# Mutating a minibinder against a LOG family protein

The target is a LOG family protein from a Calditrichota bacterium.

Target sequence: MNKLKIIGVMGSGNDEHLEFSEPLGKWIAESGFHLLTGGGGSGVMQVVSKTFVETKKRSGLSLGVIPGKVENRKYKSHSGYPNPWIEVPLYTHLPFSGKKGTDPLSRNHINILSADYIVVLPGSYGTISEVELALQYNKPAVGFYKNFLLLTKMNIKIPHFNKLEEVSDYILKRIKI

Starting binder: MLDEKELKYLKIGVASLASFVLDTAFDIVGMPEENQQRIKSVVHDAVLAMDEDELEALEEAMKKLHAELKEVKKRRQ

Predicted starting complex, target first:
Amino acid sequence: MNKLKIIGVMGSGNDEHLEFSEPLGKWIAESGFHLLTGGGGSGVMQVVSKTFVETKKRSGLSLGVIPGKVENRKYKSHSGYPNPWIEVPLYTHLPFSGKKGTDPLSRNHINILSADYIVVLPGSYGTISEVELALQYNKPAVGFYKNFLLLTKMNIKIPHFNKLEEVSDYILKRIKI
Amino acid sequence: MLDEKELKYLKIGVASLASFVLDTAFDIVGMPEENQQRIKSVVHDAVLAMDEDELEALEEAMKKLHAELKEVKKRRQ
Repeated sequence: MNKLKIIGVMGSGNDEHLEFSEPLGKWIAESGFHLLTGGGGSGVMQVVSKTFVETKKRSGLSLGVIPGKVENRKYKSHSGYPNPWIEVPLYTHLPFSGKKGTDPLSRNHINILSADYIVVLPGSYGTISEVELALQYNKPAVGFYKNFLLLTKMNIKIPHFNKLEEVSDYILKRIKI
Repeated sequence: MLDEKELKYLKIGVASLASFVLDTAFDIVGMPEENQQRIKSVVHDAVLAMDEDELEALEEAMKKLHAELKEVKKRRQ
């Protein structure tokens, strides 16, 4: 019971994509998974987190891998993080060789590594970076969208579906509960 | 200001604290062992690259996280 699988959700920080994000949050909750996001207070992260926590039939927790920075020798979370629907916040700080060691060793590494399965909604270059990390770490990922043109333009291929039951079927056949 | 040896010992101490706090979070959520090890490796490498101010900030963040995790753990028992 306490060893629930963790579904990570990635997507736009600005656009909510309600057609996908709301039913996804409910499905994750009802299916007996933990939810994982970057903890942001807008867009996909906010909607999925809110819907997940507000679903009455759930057994999992809302997890967040929270970005932060050092100012005046103090750790501070980014403004608006964590959103109110994060129940287990993992505060992080990942500077590498000063500001730049290797390209983007940020909290995203921890976010991707924490997930058992990743669902990708449309987003921008930040979402693309997370998909690339998922592939680098061999984390299974599935898209839940009608179109994600930026991902296609960058020649990054993942399985994707535009209906929740298809995403559900794909994940449940491949993730061991 | 810490010399090179003192900074090394601070790094060891902060890395140990981070590992201990992460273990608490992993236990609460049932994090798979492989994921735990890969996450710890990322955190360890980051700690090695930090200066004194960053290490002190990470120590503060870990104490905050630990306190919150203890409350989560109580509610689940």

Every structure and effect described here comes from a computed prediction of the complex, not from a measurement.

## 1. Glutamate 54 to aspartate

Glu54, in the binder's third helix, only grazes the target's Val70 and His93. What happens when it is shortened to aspartate?

Predicted binding is greatly improved, and this variant becomes the incumbent, the design that further mutations build on. Asp54 rests against the target's Val70 and hydrogen bonds to the backbone of Arg73. Elsewhere a few contacts go and others form, notably from the binder's Ala46 and Val47 to the target's His93. The shorter side chain probably holds its carboxylate at just the distance the target's backbone needs.

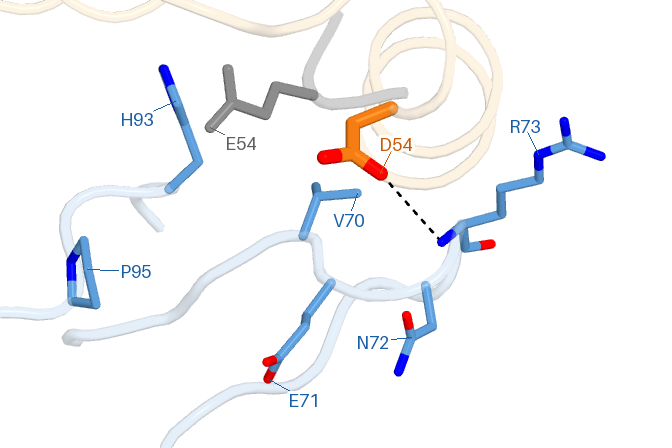
Glutamate 54 to aspartate, with the old side chain gray, the new one orange, and target residues including Val70, Arg73 and His93 blue. Here and below, any dashes link polar atoms that lie close in one sampled model; only those that persist from model to model count as bonds in the text.

## 2. Arginine 38 to lysine and aspartate 54 to glutamate

The binder's Arg38, in helix two, leans on the target's Leu113, while Asp54 meets the target's Val70 and Arg73. What if they become lysine and glutamate?

The modelled interaction gets much weaker. Lys38 still touches Leu113 and Glu54 still touches Val70, but the hydrogen bond to Arg73 is gone. Undoing the previous mutation could explain the loss, though lysine's share cannot be separated out.

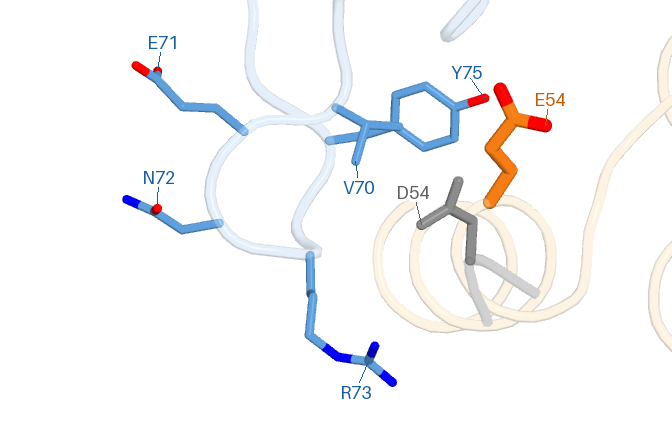
Aspartate 54 to glutamate, beside the target's Val70, Arg73 and Tyr75.

## 3. Aspartate 54 to histidine

How does histidine fare in place of the binder's Asp54, against the target's Val70 and Arg73 backbone?

Predicted binding is reduced, so aspartate stays. His54 lies against the target's Val70 and Pro95 but makes no hydrogen bond to Arg73, and the binder's Ala46 and Val47 lose hold of the target's His93. The ring's extra packing seems a poor trade for that bond.

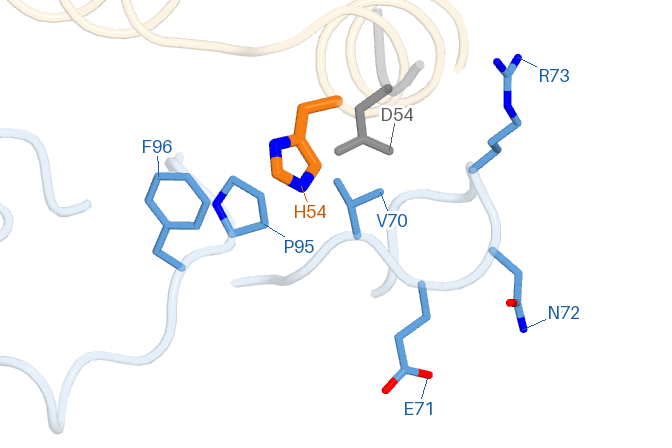
Aspartate 54 to histidine, near the target's Val70, Arg73 and Pro95.

## 4. Alanine 67 to lysine and glutamate 68 to isoleucine

In the binder's third helix, Ala67 has no lasting target contact and Glu68 only brushes the target's Pro89 and Tyr91. What do lysine and isoleucine do here?

Together they make the modelled interaction stronger, and both join the incumbent. Ile68 settles against Pro89, while Lys67 finds no steady partner. A nonpolar side chain plausibly suits the proline ring better than a carboxylate does, but neither mutation can be credited alone.

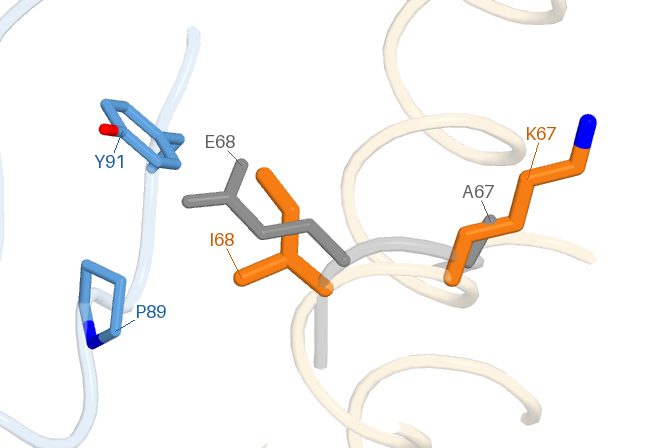
Alanine 67 to lysine and glutamate 68 to isoleucine, with the target's Pro89 and Tyr91.

## 5. Aspartate 54 to glutamate

The new incumbent's Asp54 still engages the target's Val70 and Arg73. What is the effect of glutamate as a single mutation?

There is a large reduction in predicted binding. Glu54 keeps Val70 but loses the backbone hydrogen bond, and the binder's Ala46 and Val47 again part from the target's His93. Since the charge is the same, side chain length is the likely cause.

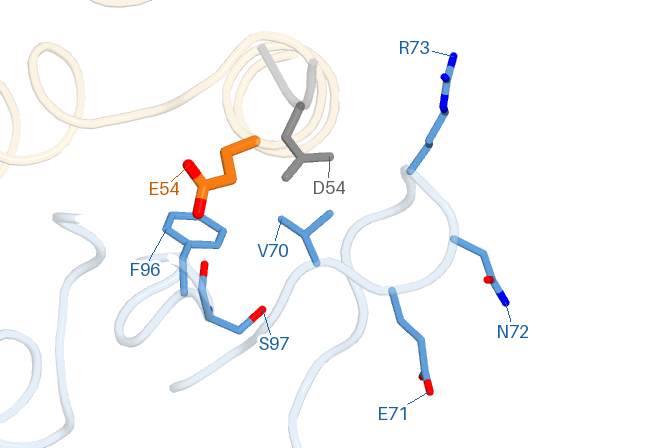
Aspartate 54 to glutamate, among the target's Val70, Arg73 and Phe96.

## 6. Isoleucine 28 to valine and valine 29 to alanine

In the binder's first helix, Ile28 lightly touches the target's Asn2, Leu61 and Val88. Its neighbour Val29 meets the target's Leu63 and hydrogen bonds through its own backbone to the target's His34. What comes of trimming them to valine and alanine?

Predicted binding is sharply reduced. The binder can no longer be placed reliably, so its new contacts are unknown. Lost nonpolar bulk may be responsible, at either position or both.

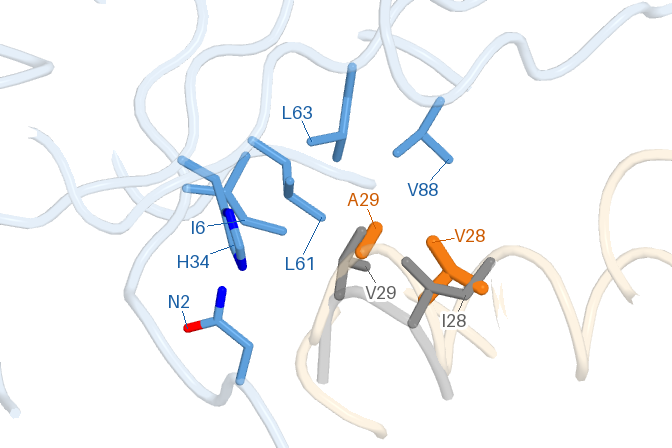
Isoleucine 28 to valine and valine 29 to alanine, laid onto the earlier design's pose beside the target's His34, Leu63 and Val88.

## 7. Leucine 65 to tryptophan

Leu65, in the binder's third helix, sits against the target's Tyr91. How does the much larger tryptophan compare?

The modelled interaction gets stronger, and Trp65 is carried forward. It touches the target's Tyr75 and Thr92 as well as Tyr91, and the binder's Leu69 gains contact with the target's Pro89. The broad indole ring appears to bridge two tyrosines that leucine does not span.

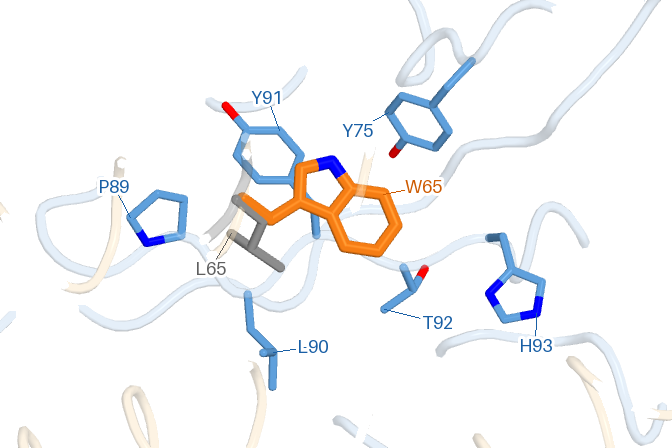
Leucine 65 to tryptophan, with the target's Tyr75, Tyr91 and Thr92.

## 8. Isoleucine 39 to phenylalanine

The binder's Ile39, in helix two, nestles among the target's Ile110, Leu113 and Ser114. What does an aromatic ring do in this spot?

It greatly reduces predicted binding. Phe39 keeps Ile110 and reaches the target's Leu90 but gives up Leu113 and Ser114. The binder's Leu22 loses Leu90, and its Asn35 loses a hydrogen bond to the target's Lys139. The ring probably fits the site poorly and unsettles its neighbours.

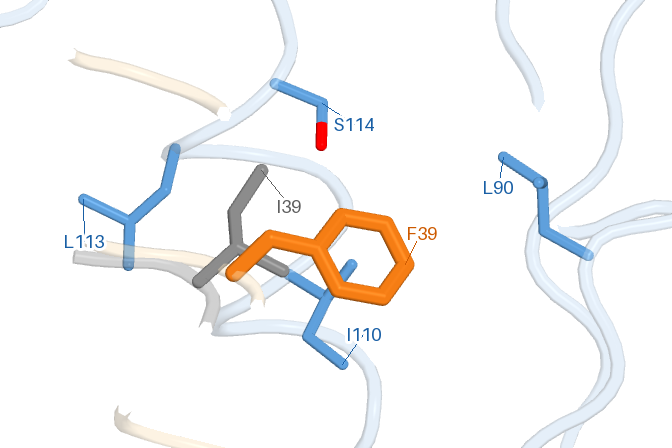
Isoleucine 39 to phenylalanine, with the target's Leu90, Ile110, Leu113 and Ser114.

## 9. Aspartate 53 to glutamate

Asp53, in the binder's third helix, forms a salt bridge with the target's Arg73. Does lengthening it matter?

Predicted binding is essentially unchanged, and the incumbent stands. Glu53 hardly touches Arg73, which suggests that this salt bridge contributes little.

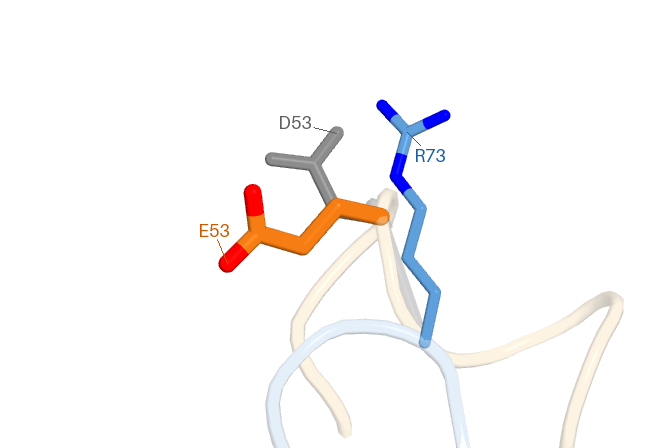
Aspartate 53 to glutamate, next to the target's Arg73.

## 10. Aspartate 54 to glutamate

With Trp65 in place, the binder's Asp54 retains its contacts with the target's Val70 and Arg73. How does glutamate fare in this background?

The modelled interaction gets weaker, and aspartate is kept. Glu54 lacks the hydrogen bond and only skims Val70, which also loses contact with the binder's Met50 and Leu58. Aspartate's geometry again seems to be what counts.

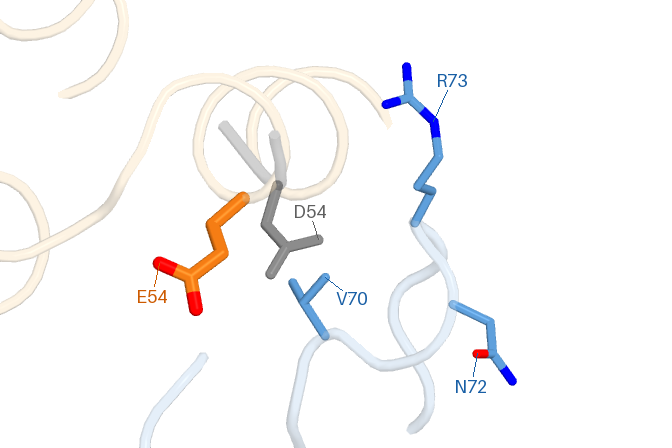
Aspartate 54 to glutamate, with the target's Val70, Asn72 and Arg73.

## 11. Arginine 38 to methionine

What if the binder's Arg38, which lies against the target's Leu113, is exchanged for uncharged methionine?

Predicted binding stays about level, so the mutation is not adopted. Met38 keeps Leu113 and adds the target's Tyr137. The positive charge appears dispensable, and the added contact brings no evident benefit.

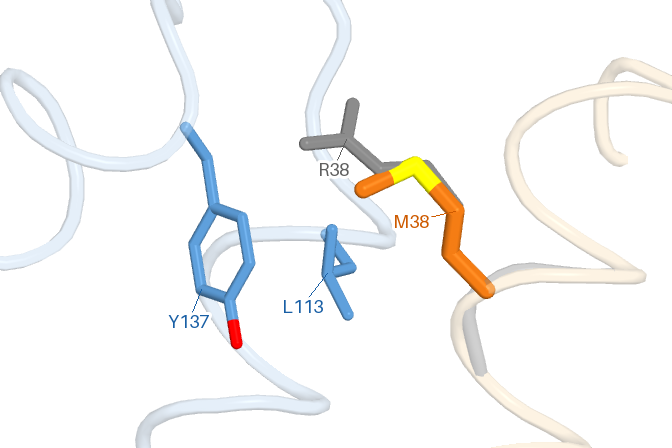
Arginine 38 to methionine, with the target's Leu113 and Tyr137.

## 12. Glutamine 77 to methionine

Gln77, at the binder's tail, has no stable contact with the target. What does methionine do there?

The modelled interaction is about as strong as before, and glutamine remains. Met77 touches the target's Met1, but chain ends are often mobile, so their meeting may be worth little.

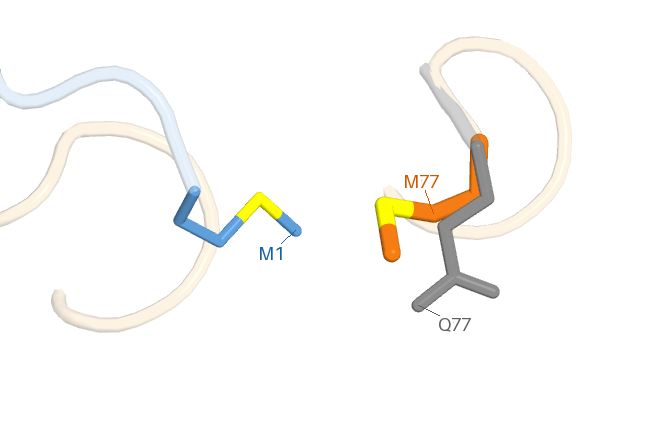
Glutamine 77 to methionine, beside the target's Met1.

## 13. Valine 43 to isoleucine

Val43, in the binder's second helix, just reaches the target's His93 and Ile110. What difference does one more carbon make?

It leaves predicted binding about the same, and the incumbent holds. Ile43 sits against Ile110, and the binder's Arg38 gains a hydrogen bond to the backbone of the target's Tyr137. These contacts do not explain why nothing improves.

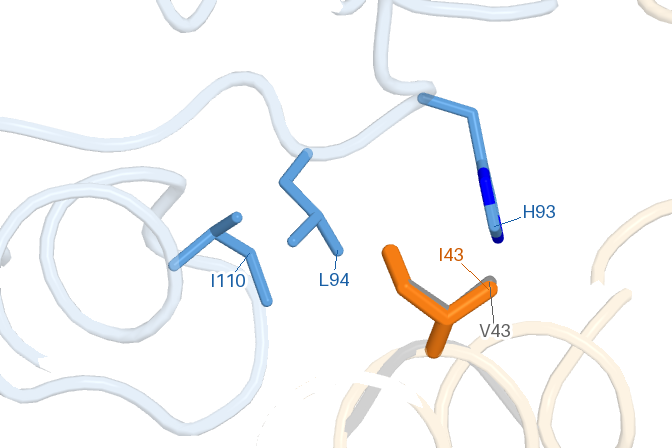
Valine 43 to isoleucine, with the target's His93, Leu94 and Ile110.

## 14. Valine 42 to tyrosine

On the same binder helix, Val42 contacts the target's His109 and Ile110. What happens with tyrosine?

Predicted binding is practically unchanged, so valine stays. Tyr42 keeps both partners, reaches the target's Leu94, and hydrogen bonds to the target's His109 and Pro104 backbone. The binder's Ala46, however, stops packing against the target's His93. That loss, or the cost of taking polar groups out of water, may offset the gains.

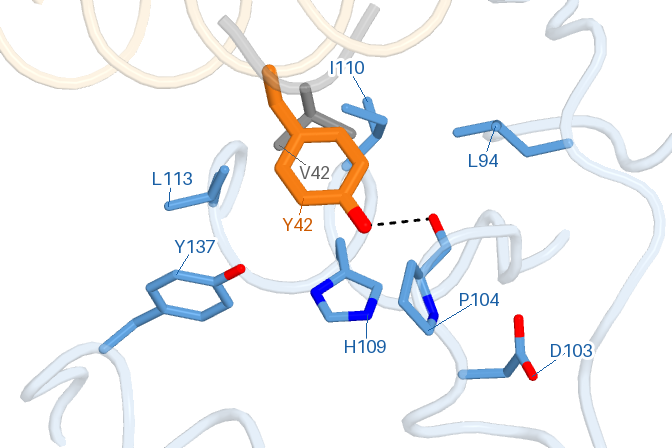
Valine 42 to tyrosine, with the target's Leu94, Pro104, His109 and Ile110.

## 15. Isoleucine 39 to lysine

What follows when lysine replaces the binder's Ile39 among the target's Ile110, Leu113 and Ser114?

The modelled interaction becomes far weaker, and isoleucine is retained. No dependable arrangement of the complex emerges, so there are no contacts to read. Burying a charge against this largely nonpolar patch is probably costly.

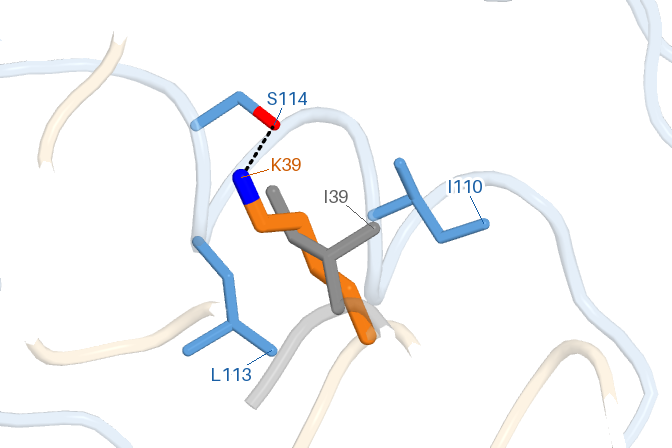
Isoleucine 39 to lysine, with the target's Ile110, Leu113 and Ser114.

## What does this target want from a binder?

The best design is the variant from step 7: MLDEKELKYLKIGVASLASFVLDTAFDIVGMPEENQQRIKSVVHDAVLAMDEDDLEALEEAMKKWHKILKEVKKRRQ

It carries glutamate 54 to aspartate, leucine 65 to tryptophan, alanine 67 to lysine and glutamate 68 to isoleucine. Its interface is modelled with confidence, and predicted binding is greatly improved over the start.

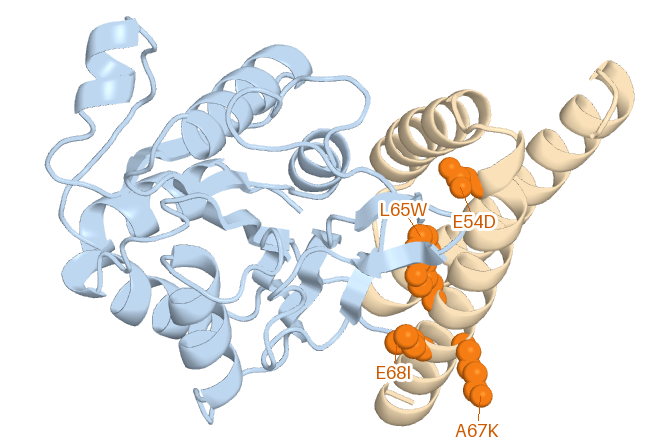
The final complex, with the target pale blue, the binder pale orange, and side chains that differ from the start as orange spheres.

The predictions favor aspartate at binder position 54, where it touches the target's Val70 and bonds to the Arg73 backbone. They also favor tryptophan at 65, spanning the target's Tyr75 and Tyr91, and a branched nonpolar isoleucine at 39, against the target's Ile110, Leu113 and Ser114. The binder's Ile28 and Val29 are best kept at full size. Its Lys67 and Ile68 help as a pair, although neither holds a steady target contact in the final model.

Binder positions 38, 42, 43, 53 and 77 each tolerate the single mutation tried, but added contacts there do not improve predicted binding. The changes the predictions argue against are glutamate or histidine at 54, phenylalanine or lysine at 39, and shrinking 28 and 29 together.